# A minibinder against a Pseudomonadota thiol-disulfide isomerase/thioredoxin

Target: MTFRHGRSATFAAMLAAALVPAAGQAADMVLRPWPAAQPTPALKLAGLDGQPWDLAQLRGKVVVVNFWASWCGPCVAELPVLGALAGRPAWRGKVAVVGVNYKESLDTIKDFTGARSIPYPILRDRSGDMFKAWTAGVMPTTILVDRQGRARWRSAGEIDAGDTGLQRSIDALLAE

Starting binder: MKKEEFKYENYNLPTFLKEIIKRIDYIIDNPDTEESKEETIEEIKGMIEFYKEYEKLKEKEEKKQ

Structures and outcomes here all come from computational prediction, with nothing measured in the lab.

## The first helix and the flanks

The first mutant is K3L + F16H. Binder K3 has no stable target contact, while F16 lies against target W71. The pair is predicted to impair binding. L3 reaches target A156 and H16 stays on W71, but the binder shifts and its Y11 loses target C72 and a hydrogen bond to the M139 backbone, possibly a poor trade.

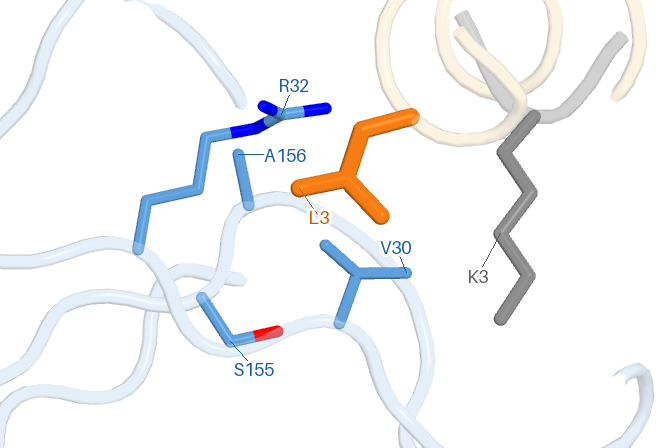
K3L near target R32 and A156, with the old side chain gray, the new one orange and target residues blue. Dashes in these pictures mark polar contacts in a single prediction; the text goes by what most predictions agree on, which may be fewer bonds.

E9T + T33S changes two binder residues that make no steady contact. Predicted binding is essentially unchanged. In a shifted pose, T9 grazes target V138, M139 and G157, while binder N10 leaves target P74.

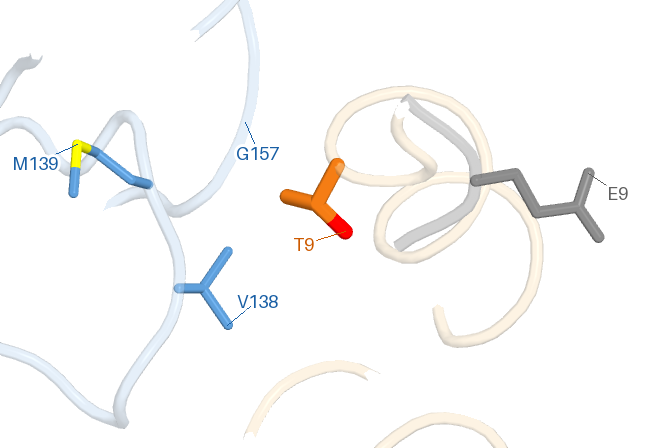
E9T beside target V138, M139 and G157.

In E5D + I21K, neither original residue engages the target. This mutant is predicted to stabilize the complex and becomes the working design. The pose adjusts and D5 forms a salt bridge with target R32, the likelier source of the gain since K21 makes no contact.

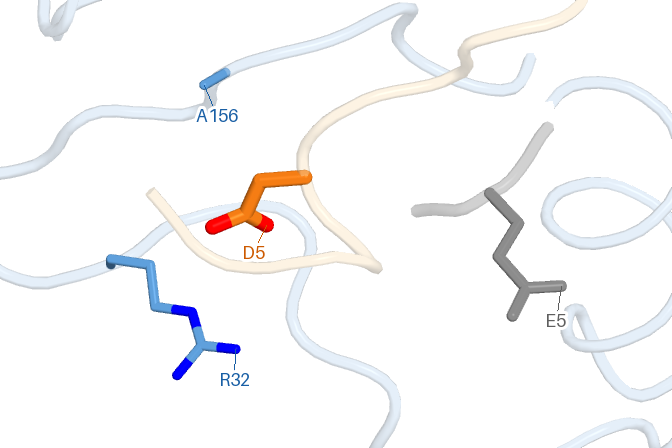
E5D with target R32 and A156.

T40P + K52E alters the third helix, where T40 brushes target S105 and K52 has no partner. The result is a predicted loss. Neither new residue touches the target, and binder Y26 and S36 lose their hydrogen bonds to target D107. Proline may distort the helix that positions S36.

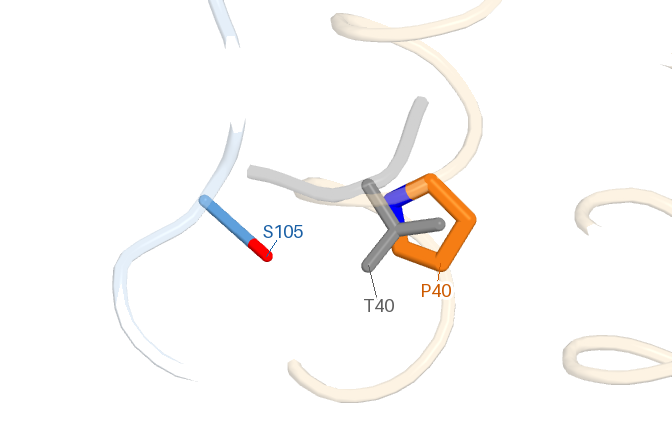
T40P near target S105.

## The binder loop and its surroundings

N10Y + F16H replaces N10, currently without a stable contact, and F16, which rests on target W71. It is predicted to bind better and is carried forward. Y10 lies against target P74, a good nonpolar surface for an aromatic ring, while H16 keeps W71. Since F16H also appeared in a losing mutant, tyrosine is the more plausible contributor.

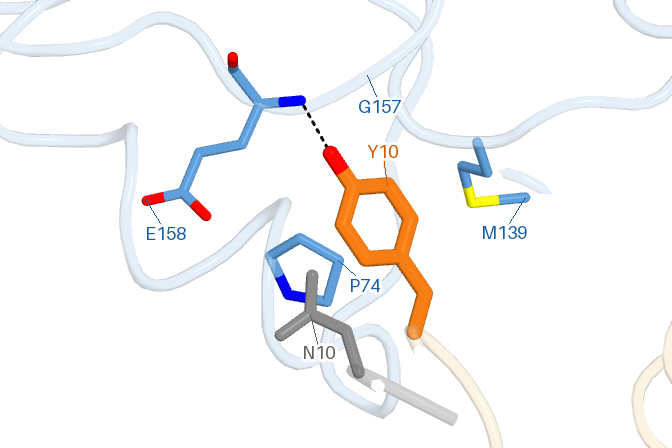
N10Y among target P74, M139, G157 and E158.

T33S + K64E involves two positions off the interface. The prediction hardly moves, and the working design stays. Both remain out of contact, although the backbone of binder G46 picks up a hydrogen bond to target Y102.

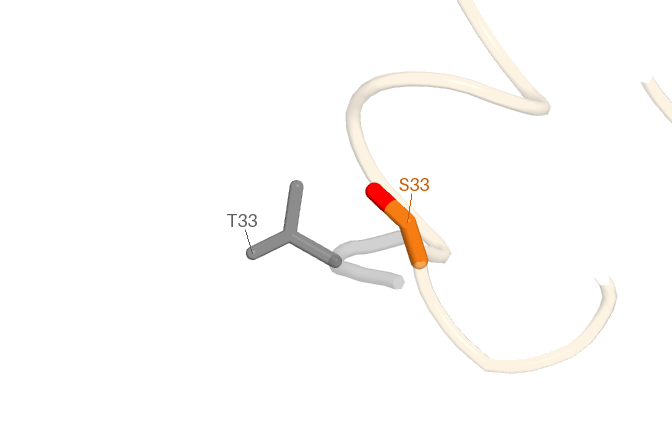
T33S, with no target residue close enough to draw.

Next comes F6L + E9T + E34I; of these, only F6 touches the target, at V138. The combination is predicted to destabilize the complex. As the binder shifts, T9 meets V138 and hydrogen-bonds to the target M139 backbone, but L6 makes no contact and binder Y11 loses target W71, C72 and M139. Those losses may outweigh what threonine adds.

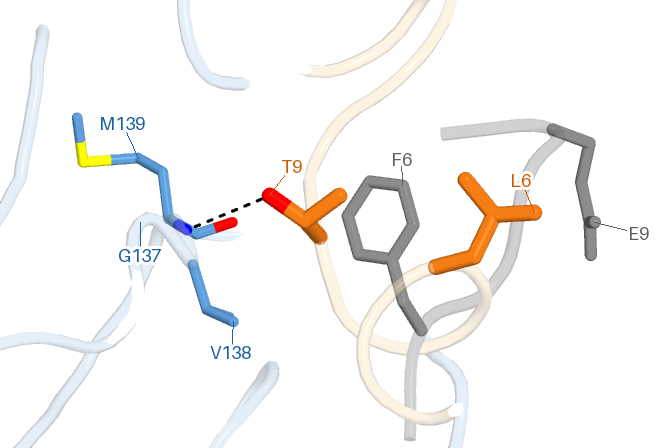
F6L and E9T near target G137, V138 and M139.

E9T + T15E + E61L changes three residues with no steady partner. It is predicted to improve binding and becomes the working design. T9 settles against target V138 and A156, and in the shifted pose binder Y10 takes over from Y11 at target W71, C72 and the M139 backbone. Threonine's small, partly nonpolar side chain seems suited to this patch, but its earlier results were neutral or unfavorable, so E15 and L61 may matter despite making no contact.

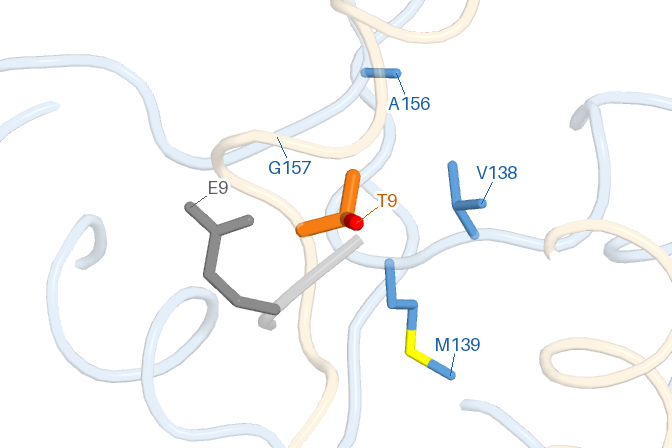
E9T against target V138, M139, A156 and G157.

## The W71 surface and its charged rim

Y10W + E39A + F50V changes three well-connected binder residues. Y10 covers target W71, C72 and P74; E39 forms salt bridges with target R124 and R126; F50 sits among target W71, Y102, F131, V138 and M139. The predicted loss is large. W10 disengages, A39 cannot pair with the arginines, and V50 retains only W71 and Y102. Any of these could be responsible.

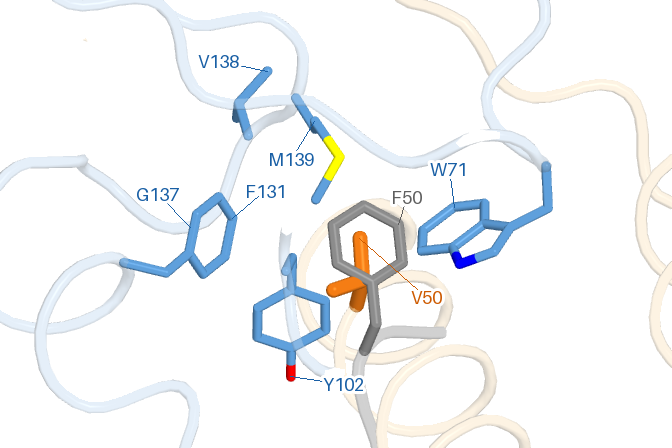
F50V among target W71, Y102, F131, V138 and M139.

In T9N + H16F + T40I, the outgoing T9 touches target V138 and A156, H16 touches W71, and T40 skims S105. This mutant is predicted to bind much worse. F16 keeps W71 and I40 adds little, but N9 makes no contact, and binder Y10 cedes W71 and the M139 backbone to Y11. Asparagine may be too polar to hold the loop against the valine and alanine.

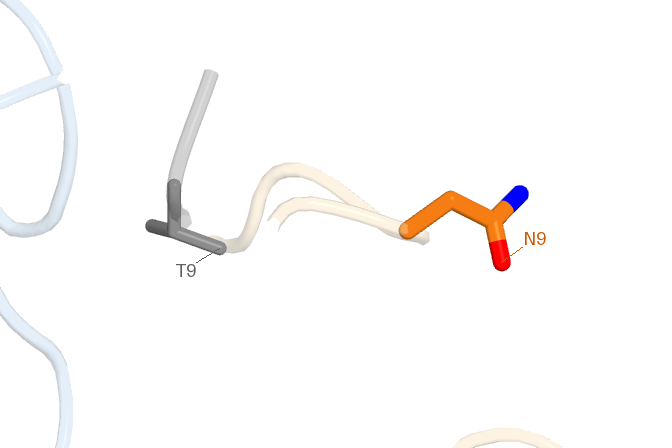
T9N, with no target residue near enough to show.

D5E + E49Y replaces two salt-bridging residues: D5 pairs with target R32, and E49 with target K103 and K132. Binding is predicted to be strongly impaired. E5 lies against target V138 instead, and Y49 only grazes target Y102. The lost charge pairs probably explain this; glutamate at position 5 keeps the charge but, as in the starting binder, misses R32.

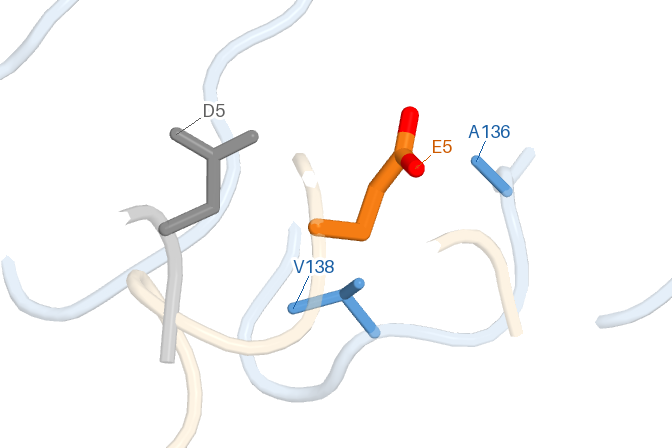
D5E near target A136 and V138.

R23K + F50M alters the aromatic F50 and R23, which hydrogen-bonds to target S70, leans on W71 and pairs with E104. It is predicted to destabilize the complex markedly. K23 makes only glancing contacts, M50 loses target V138, and binder Y26 and S36 release target D107. Lysine lacks arginine's flat, multiply hydrogen-bonding tip, and methionine may fill the site less well than a ring.

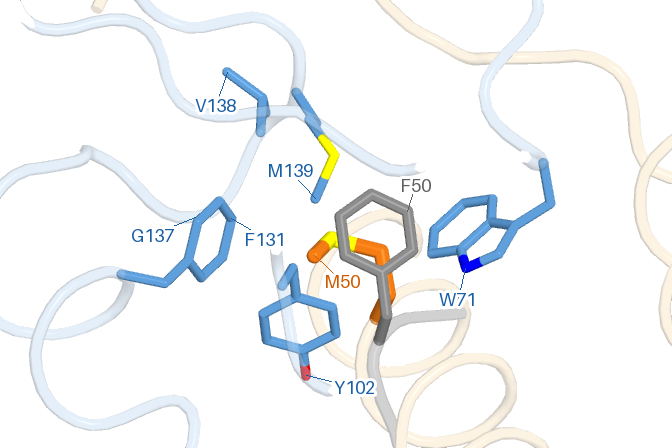
F50M with target W71, Y102, F131, V138 and M139.

With E19K + E49A, the residues replaced lie against target W71 and pair with target K103 and K132, respectively. A large predicted loss follows. K19 still touches W71, but A49 has no partner, and the binder shifts so that its R23 leaves target S70 and W71. Removing an acid and adding a base plausibly suits this lysine-bearing rim poorly.

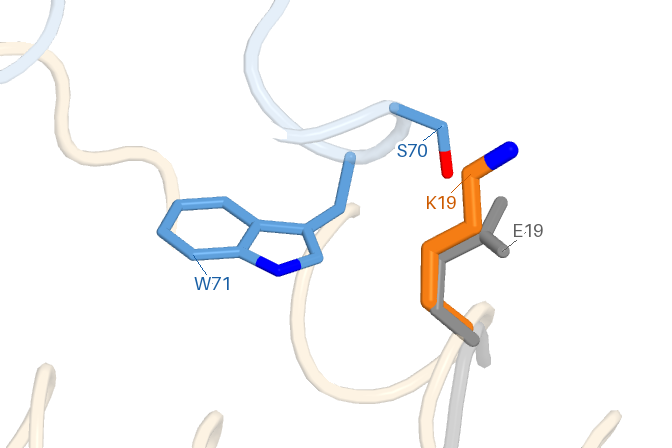
E19K beside target S70 and W71.

E4I + Y26F + F50Q changes E4, which brushes target R32; Y26, which hydrogen-bonds to target D107; and F50 in its hydrophobic site. Predicted binding is far worse. No reliable pose emerges, so new contacts cannot be read, though a missing hydroxyl and a polar amide in a nonpolar site are reasonable suspects.

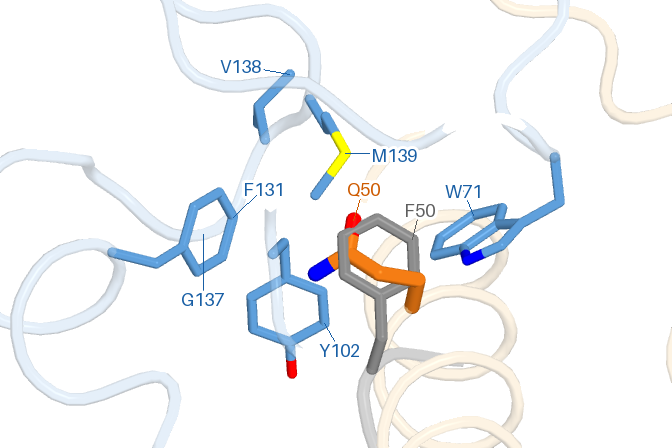
F50Q, drawn with target W71, Y102, F131, V138 and M139.

Y10V + F50L swaps both rings flanking target W71 for aliphatic side chains. The mutant is predicted to impair binding severely. V10 only skims target P74 and loses the backbone hydrogen bond to M139, while L50 keeps most of its neighbors but not target V138. Hydrophobicity alone appears insufficient; size and shape probably count too.

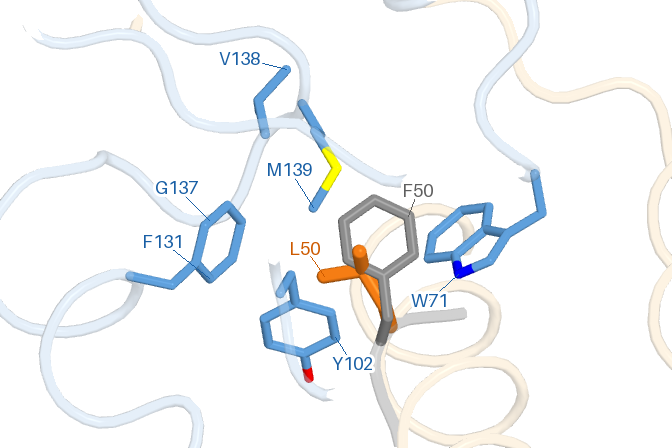
F50L among target W71, Y102, F131, V138 and M139.

## The edges near E158 and D107

In E4F + Y8V + Y26F, E4 lightly touches target R32, Y8 shares a backbone hydrogen bond with target E158, and Y26 bonds to target D107. The complex is predicted to be much less stable. F4 finds target V138, but V8 and F26 lose their hydrogen bonds, and the shifted pose breaks the links from binder D5 to R32 and from Y10 to M139. One new hydrophobic contact seemingly cannot replace them.

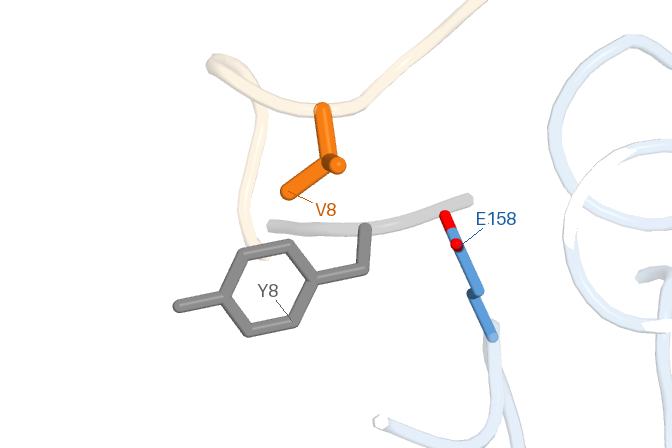
Y8V next to target E158.

M1Y + E39R replaces M1, which rests on target A136 and V138, and E39, the partner of target R124 and R126. This brings a large predicted loss. Y1 gains a hydrogen bond to target R154, and R39 pairs with target D107, but binder Y26 and S36 lose D107. The reversed charge probably both forfeits the arginines and competes for the aspartate.

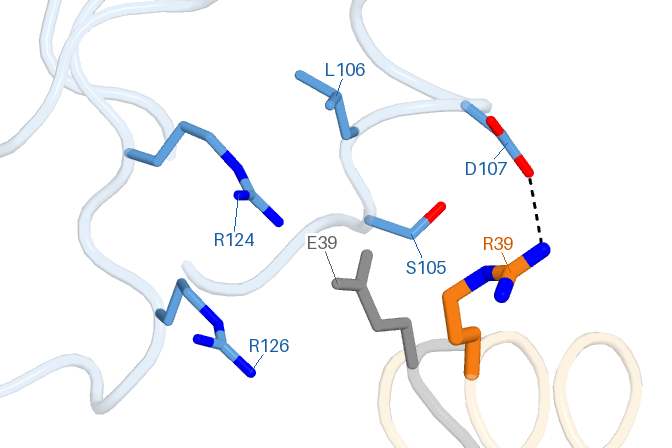
E39R with target S105, L106, D107, R124 and R126.

## What the target wants

The best design carries E5D + E9T + N10Y + T15E + F16H + I21K + E61L. It is predicted to bind far better than the starting binder, with a confidently modelled interface.

Final binder: MKKEDFKYTYYNLPEHLKEIKKRIDYIIDNPDTEESKEETIEEIKGMIEFYKEYEKLKEKLEKKQ

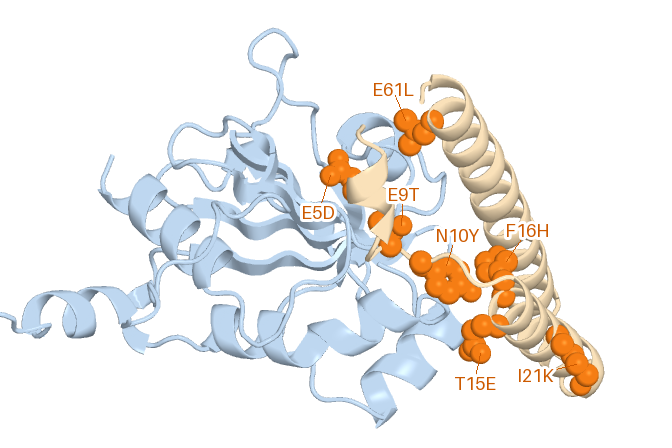
The final complex, with the target pale blue, the binder pale orange and side chains that differ from the start as orange spheres.

The predictions favor a binder that surrounds target W71. Tyrosine at binder position 10 covers W71, C72 and P74, while phenylalanine at 50 fills the site extending to Y102, F131, V138 and M139. Binder H16, E19, R23 and M47 complete the enclosure. In the loop, a small threonine at 9 fits target V138 and A156, between the backbone hydrogen bonds made by binder Y8 and Y10.

Around the rim, they favor matched polar partners: aspartate at binder position 5 for target R32, glutamate at 39 for R124 and R126, glutamate at 49 for K103 and K132, and arginine at 23 for S70 and E104. The hydroxyls of binder Y26 and S36 suit target D107, and binder E43, never varied, hydrogen-bonds to target S105 and T108.

They disfavor replacing the rings at 10 and 50, removing or reversing the rim's acids, and putting proline in the third helix; even lysine for R23 appears risky. Because every mutant combines mutations, these preferences are inferences, best supported where several substitutions agree, as at binder position 50.